The target is an SHSP domain-containing protein from Agaricales: MNCRADPSLYTLMVAALPPSITSDMVTISANKGDRLRINAQAWGGENAAHYEWQVSFPPRDVDLSRVQARFENGGLTVRVPRFSRW

The starting nanobody, numbered sequentially along its chain, is: QVQLQESGGGLVQPGGSLRLSCAASGFTFDDYSMSWVRQAPGEGREWVSDISAKLKIKFYADSVKGRFTIARDNVKNTLYLLMDSLKSDDTAVYYCARGKPDEGWIGGEYDHWGQGTQVTVSS

This is the structural model for those sequences.
């Protein structure tokens, strides 16, 4: 998983997920401040694909209530807005 | 006219389960992300869960992850919240809310709200 940091936005990118992972298998969870968890779990027995990532951000840097996720071509992009520092 | 109507609330014991439903009409349901937001007595509104439109990517507050399941049926224009392992802290009015068009957005801004359904968890 790669992370790009821009002044207003973090972009998290996961590429090359196997075809057995579709977008409806992606779950994102967040605490009230600084931690985001990304889970992708395929259906199937003990050999089903499973991926999990956790990202921590600086205190009060991000608005975890406004996260965006997109899934295209086996790639997952998660955009995490940063609070304005003006 | 956009309408959202919640149902399925009630009184349940700790550890129990409920299924909430939200019937949607007056808009193209599968174009919009949908959300559950709850409000306990004397508290502000608390975001619970979102689901994106056609991609059905699911989002949960950590306080409900593993216990609640959000789902949508884009044929029946219905949003669901399956609640398991209920605790007294889950007591609240649960609102269905329409989010932004399908960009995978969660949170922040909701342009339409249902009337709410009461969930009460008590021993």
């Amino acid at each position: 998983m790669n992370c790009r940091a821009d002044p207003s936005l973090y972009t998290l990118m996961v590429a090359a997920l196997p075809p057995s992972i579709t977008s409806d298998m992606v779950t994102i969870s967040a605490n009230k401040g600084d931690r985001l968890r990304i889970n992708a779990q395929a259906w199937g027995g003990e050999n089903a694909a499973h991926y999990e990532w956790q990202v921590s951000f600086p205190p009060r840097d991000v608005d975890l209530s406004r996260v965006q996720a997109r899934f295209e071509n086996g790639g997952l992009t998660v955009r995490v807005p940063r609070f304005s520092r003006w | 006219q956009v309408q959202l109507q919640e149902s399925g609330g009630g009184l349940v014991q700790p550890g129990g389960s409920l299924r909430l439903s939200c019937a949607a009409s007056g808009f193209t349901f599968d174009d919009y992300s949908m959300s559950w937001v709850r409000q306990a007595p004397g508290e502000g509104r608390e975001w619970v869960s979102d689901i994106s439109a056609k991609l059905k990517i699911k989002f949960y507050a950590d306080s409900v992850k593993g216990r609640f399941t959000i789902a949508r049926d884009n044929v029946k224009n219905t949003l669901y919240l399956l609640m398991d392992s209920l605790k007294s802290d889950d007591t609240a009015v649960y609102y269905c809310a329409r989010g932004k068009p399908d960009e995978g957005w969660i949170g922040g801004e909701y342009d339409h709200w249902g009337q709410g359904t009461q969930v009460t968890v008590s021993s």

All structures and binding effects here are computed estimates that await confirmation by experiment.

In the first trial, does G104W/W105T reduce how well the binder holds onto the target?

Prediction: Yes, the modelled hold is reduced. In the binder's CDR3, Gly104 forms a backbone hydrogen bond with target Ala69, while Trp105 rests against target Arg66 and Gln68. The new Trp104 contacts target Ala69, Arg70, Thr77 and Arg79 but lacks that bond, and Thr105 only grazes Gln68. Either replacement could be responsible. The starting design remains the parent sequence, the best so far and the basis for the next trial.

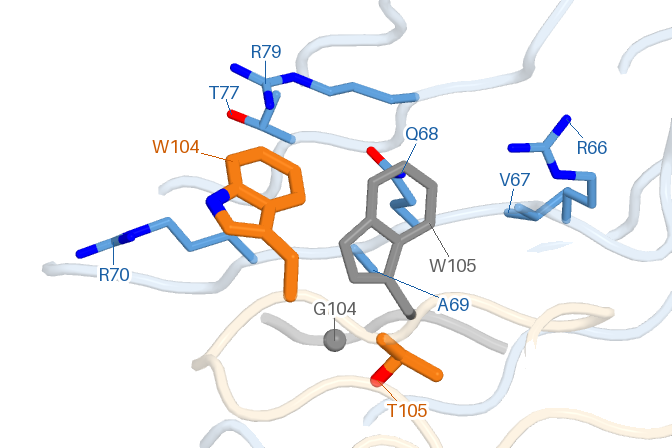
G104W/W105T near target Arg66 to Arg70, with old side chains gray, new ones orange and target residues blue. Only one of the repeated predictions is pictured each time, with dashes for its possible hydrogen bonds; the discussion ignores those that don't recur across predictions.

What is the expected binding outcome of K58G?

Prediction: Probably greatly diminished binding. Lys58, in the binder's CDR2, hydrogen-bonds to the backbone of target Asp24 and pairs its own backbone with target strand residues Val26 and Ile28. With glycine, no reliable complex emerges. Losing the side chain and loosening the backbone may both undermine this pairing.

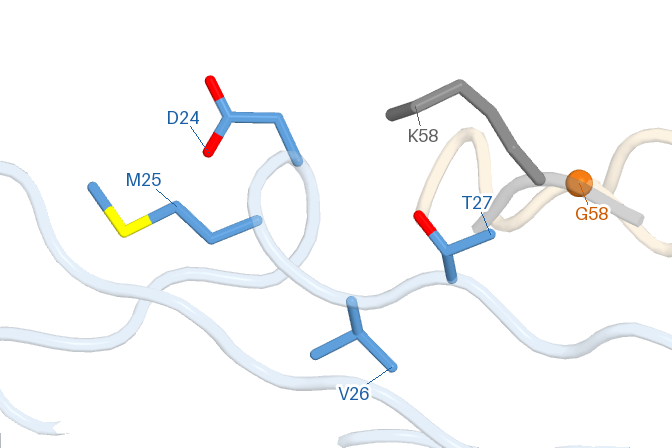
K58G beside target Asp24, Met25, Val26 and Thr27.

Is the G99F variant a weaker or stronger partner for the target?

Prediction: Weaker, as modelled. Neither residue at this CDR3 position keeps in contact with the target, so the bulky ring may act by reshaping the loop. Binder Ile57 and Gly104 lose their contacts with target Ala69, although binder Trp47 and Trp105 gain packing.

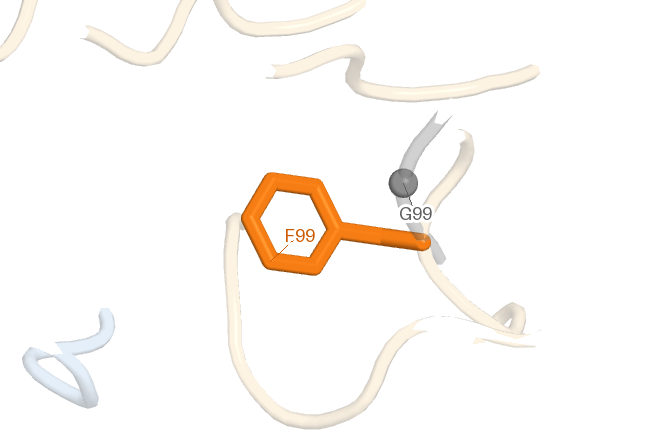
G99F, with no target residue close enough to show.

Suppose F59L/D102W is introduced into the binder. What happens to its binding?

Prediction: It is expected to weaken sharply. Binder Phe59 in CDR2 covers the nonpolar target residues Ile28 and Ala69, whereas Asp102 in CDR3 only brushes target Arg70. The variant cannot be placed reliably on the target. Leucine may cover the patch less fully, but its effect cannot be separated from that of the tryptophan.

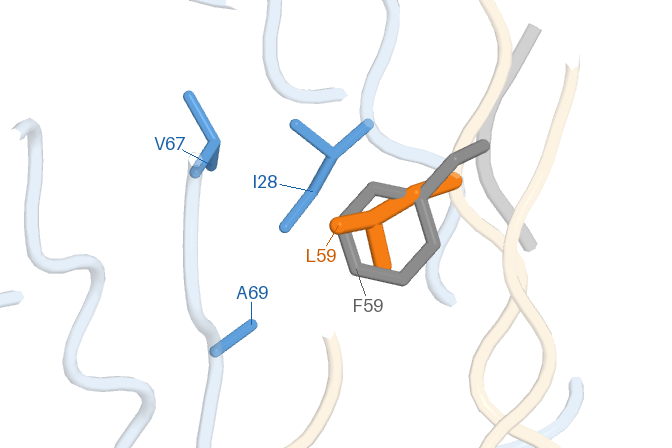
F59L beside target Ile28, Val67 and Ala69.

Does E103P loosen the binder's hold on the target?

Prediction: Yes, the computed hold is looser. Glu103 in CDR3 skims target Gln68, Ala69 and Arg70, while proline makes no lasting contact. Binder Trp105 gains packing against target Thr77 and Arg79, but the backbone bond from binder Gly104 to target Ala69 disappears. Proline's rigid ring may force a less suitable loop shape.

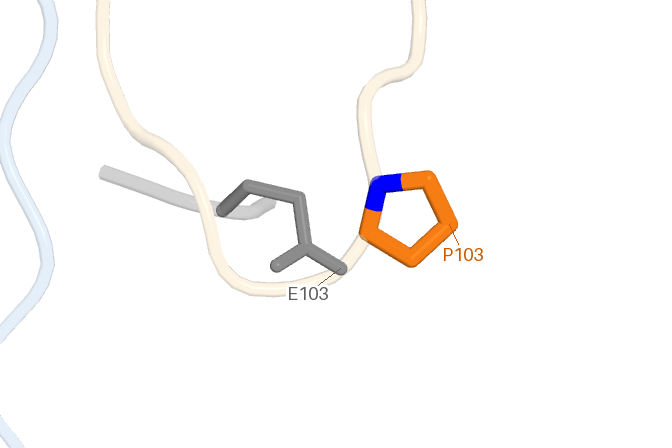
E103P, with the old binder superimposed on the new pose and no target residue within range.

What binding outcome is expected from K58Q?

Prediction: Probably much poorer binding. No dependable bound arrangement is found, so the fate of the bonds to target Asp24, Val26 and Ile28 is unclear. Glutamine can donate hydrogen bonds and lacks glycine's flexibility, which suggests that the reach or positive charge of binder Lys58 matters.

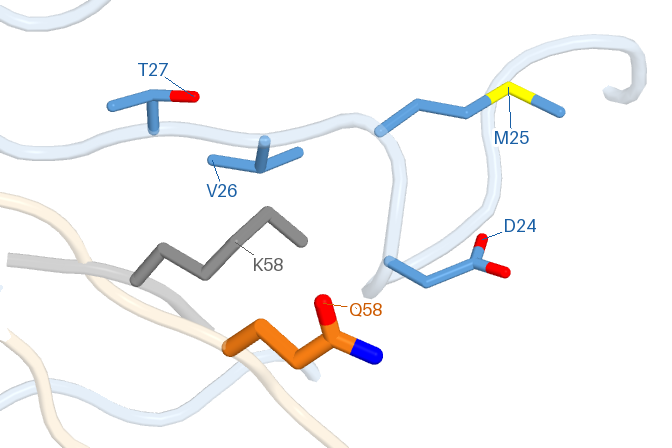
K58Q near target Asp24 to Thr27.

Does L55Q/G108D make the binder a weaker or stronger partner?

Prediction: Stronger, by the computed estimate. Like Leu55, Gln55 in CDR2 contacts target Ser23. It also lies against target Phe71 and hydrogen-bonds to that residue's backbone, which a leucine side chain cannot do. Binder Asp62 loses some contacts, and position 108 in CDR3 stays at the fringe, near target Arg66. Gln55 offers the likelier explanation, though neither replacement is tested alone. Both enter the parent sequence.

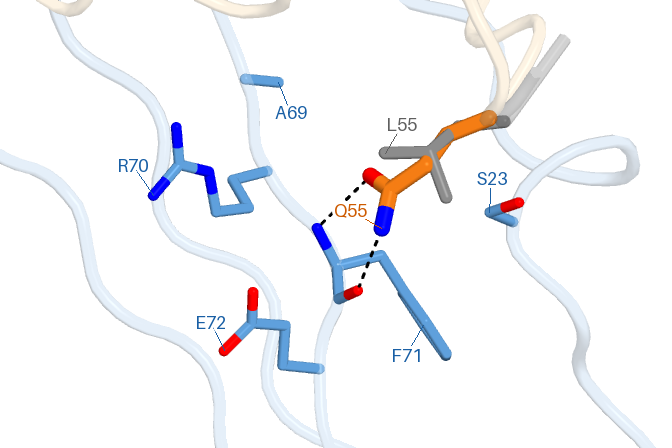
L55Q with target Ser23 and Ala69 to Glu72.

Suppose the parent sequence receives D102N/Y110P. How does binding respond?

Prediction: Probably little change at all. In CDR3, Asp102 only grazes target Arg70, as Tyr110 does target Ser65, and neither new residue keeps a stable contact. There seems to be little to lose here, and the parent sequence stays as it is.

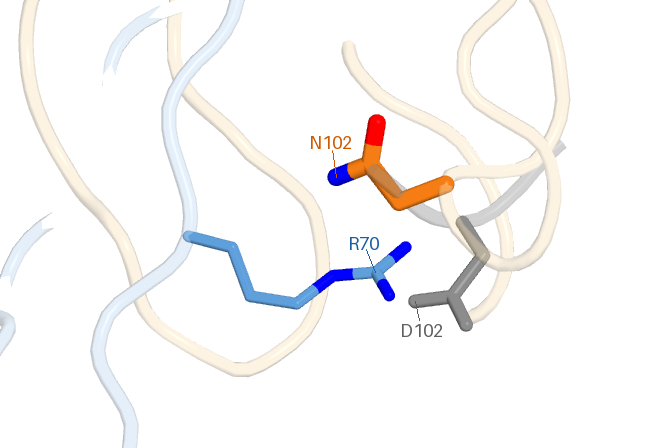
D102N beside target Arg70.

Does G107W reduce the binder's hold on the target?

Prediction: No, the modelled hold is about the same. Gly107 in CDR3 hardly reaches target Arg66, whereas tryptophan settles against target Arg66 and Pro81. Binder Asp62 also regains contacts with target Ser29, Ala30 and Asn31. These additions bring no clear benefit, and the replacement is not carried forward from this trial.

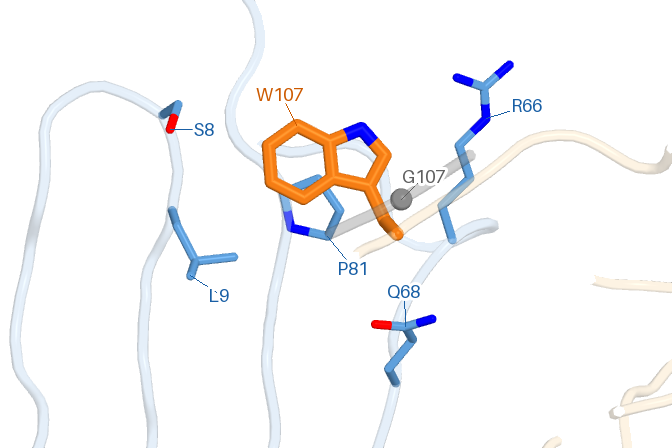
G107W among target Ser8, Leu9, Arg66, Gln68 and Pro81.

What is the expected effect of I57H on binding?

Prediction: Probably a large loss. Ile57 in CDR2 nestles among target Ser23, Val26, Ala69 and Arg70. The histidine variant yields no trustworthy complex, perhaps because a flat, polar ring suits this site less than a branched hydrocarbon does.

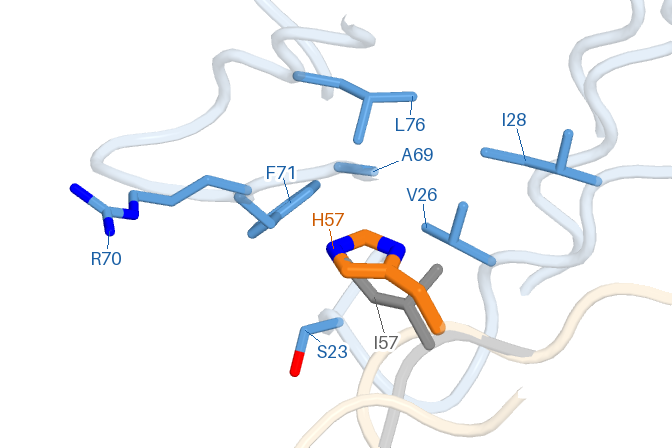
I57H superimposed on the earlier design's pose, near target Ser23, Val26, Ala69 and Arg70.

Is the S33D variant a weaker or stronger partner?

Prediction: Stronger, it appears from the model. Neither serine nor aspartate at this CDR1 position makes a lasting target contact. Binder Lys65 no longer sits near the like-charged target Arg37, but that also happens with G107W without benefit, so the contacts do not explain the gain. S33D joins the parent sequence.

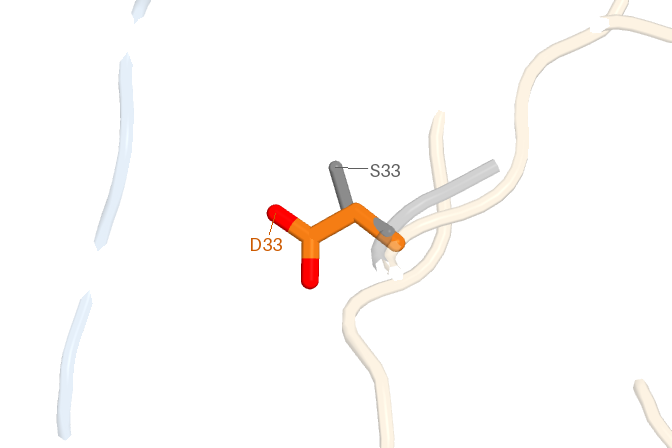
S33D, with no target residue near enough to draw.

Suppose K56P is introduced. What happens to binding?

Prediction: It is expected to weaken greatly. Lys56 in CDR2 leans on Asp24 in a target helix, which proline scarcely reaches. Neighboring binder Gln55 loses its backbone hydrogen bonds with target Ser23 and Asp24, suggesting that proline distorts this stretch. A new salt bridge from binder Glu46 to target Lys32 does not compensate.

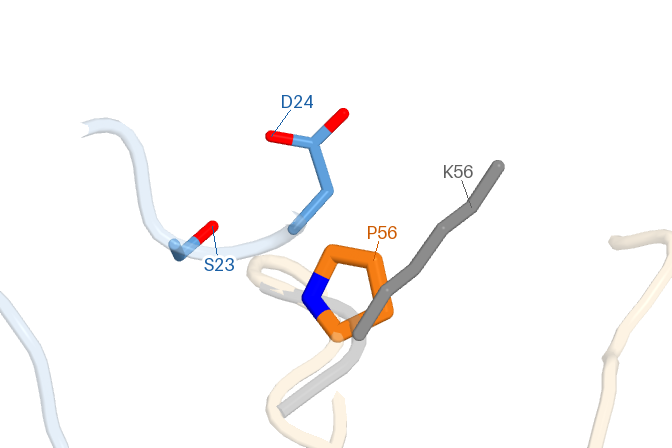
K56P beside target Ser23 and Asp24.

Does I57L lessen the binder's grip on the target?

Prediction: Yes, the computed grip is much reduced. Binder Leu57 keeps isoleucine's contacts with target Ser23, Val26, Ala69 and Arg70 and adds target Phe71, so the contacts do not account for the loss. Isoleucine branches closer to the backbone, which may give a better fit or favor an extended chain.

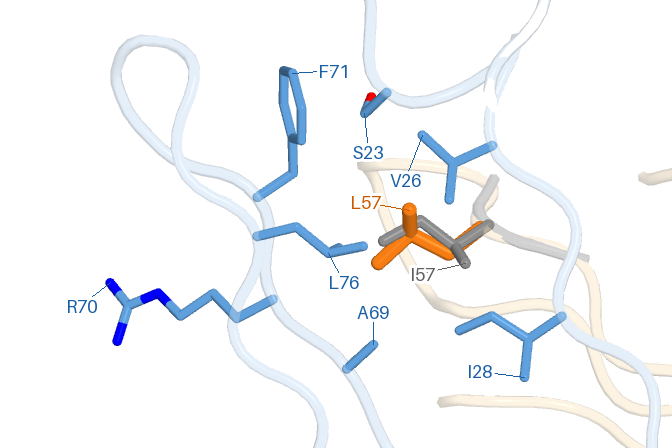
I57L among target Ser23, Val26, Ala69, Arg70 and Phe71.

What is the expected binding outcome of G107W in the current parent sequence?

Prediction: Probably improved binding. Binder Gly107 has no stable contact here, while Trp107 spreads across target Leu9, Arg66, Gln68, Arg79 and Pro81. Its broad ring suits nonpolar residues and the hydrocarbon stems of arginines. Binder Trp105 also reaches target Thr77, and binder Asp108 gains a backbone hydrogen bond with target Arg66. Only S33D distinguishes this trial from the earlier G107W, so binder Asp33 may help position CDR3. This time G107W is kept.

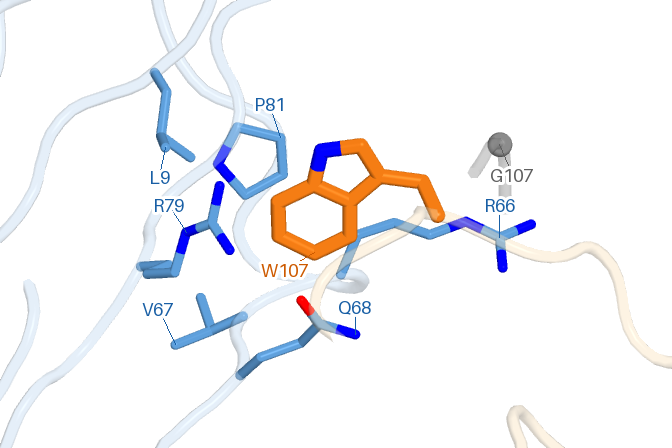
G107W with target Leu9, Arg66, Gln68, Arg79 and Pro81.

Is the K58W variant a weaker or stronger partner for the target?

Prediction: Far weaker, as modelled. The variant finds no convincing position on the target. Tryptophan's bulk apparently cannot stand in for the slender, charged side chain with which binder Lys58 reaches the backbone of target Asp24.

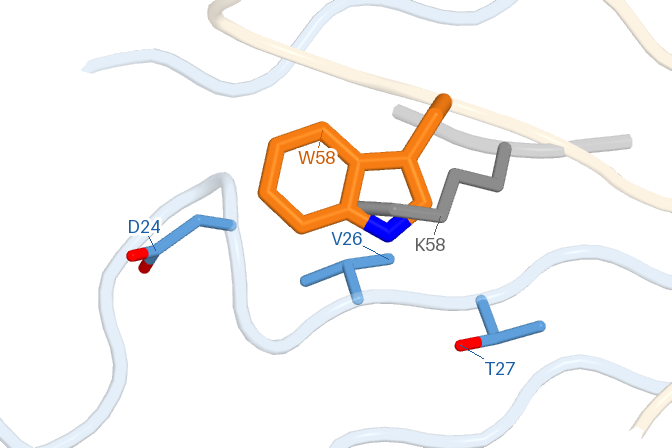
K58W beside target Asp24, Val26 and Thr27.

Suppose I57W is introduced into the binder. How does its binding change?

Prediction: It is expected to fall steeply. No reliable complex is obtained. Tryptophan may be too large for the space that binder Ile57 fills among target Ser23, Val26, Ala69 and Arg70. Together with histidine and leucine, it points to a strict requirement for shape.

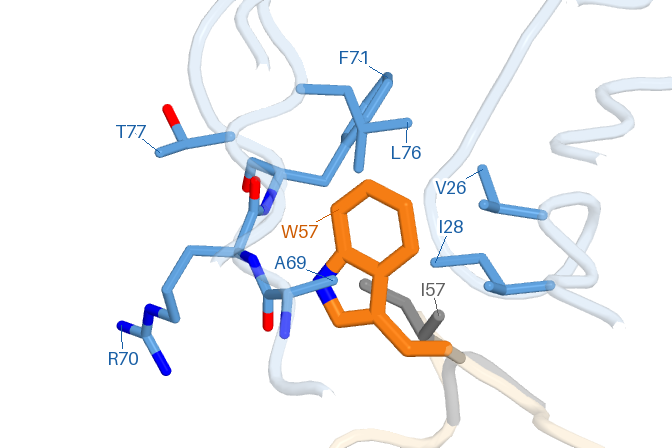
I57W superimposed on the earlier design's pose, near target Val26, Ile28, Ala69 and Phe71.

The best design overall carries S33D/L55Q/G107W/G108D. It is predicted to bind far better than the starting design, with a confidently modelled interface.

Its sequence is: QVQLQESGGGLVQPGGSLRLSCAASGFTFDDYDMSWVRQAPGEGREWVSDISAKQKIKFYADSVKGRFTIARDNVKNTLYLLMDSLKSDDTAVYYCARGKPDEGWIWDEYDHWGQGTQVTVSS

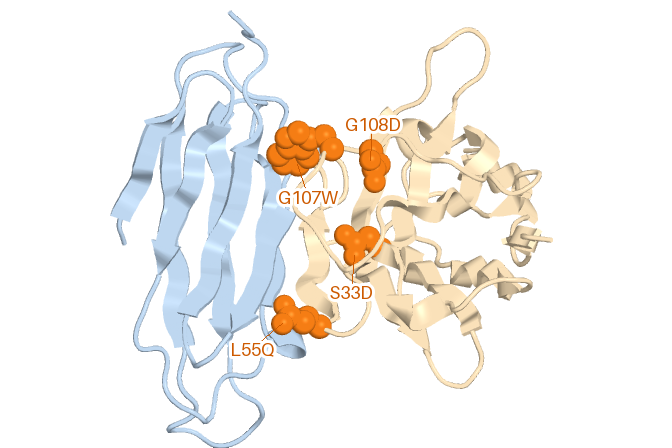
The whole final complex, with the target pale blue, the binder pale orange and the side chains of S33D/L55Q/G107W/G108D as orange spheres.

The predictions favor a binder whose Lys58 and Tyr60 pair through their backbones with the target strand from Val26 to Ala30. Along this part of the binder, they prefer the branched, nonpolar Ile57 and the long, positive Lys58 over every alternative tried. Aromatic Phe59 over target Ile28 and Ala69, and polar Gln55 reaching the backbone of target Phe71, also appear suitable, though each is tested only alongside another replacement.

In CDR3, the predictions favor broad aromatic rings, with Trp105 and Trp107 covering the target surface around Arg66, Gln68 and Arg79. The benefit of Trp107 appears only with binder Asp33, and the case for Trp105 rests on its contacts and a paired replacement. They disfavor proline at binder positions 56 and 103 and phenylalanine at 99, and they give no assurance that extra contacts alone make a better design.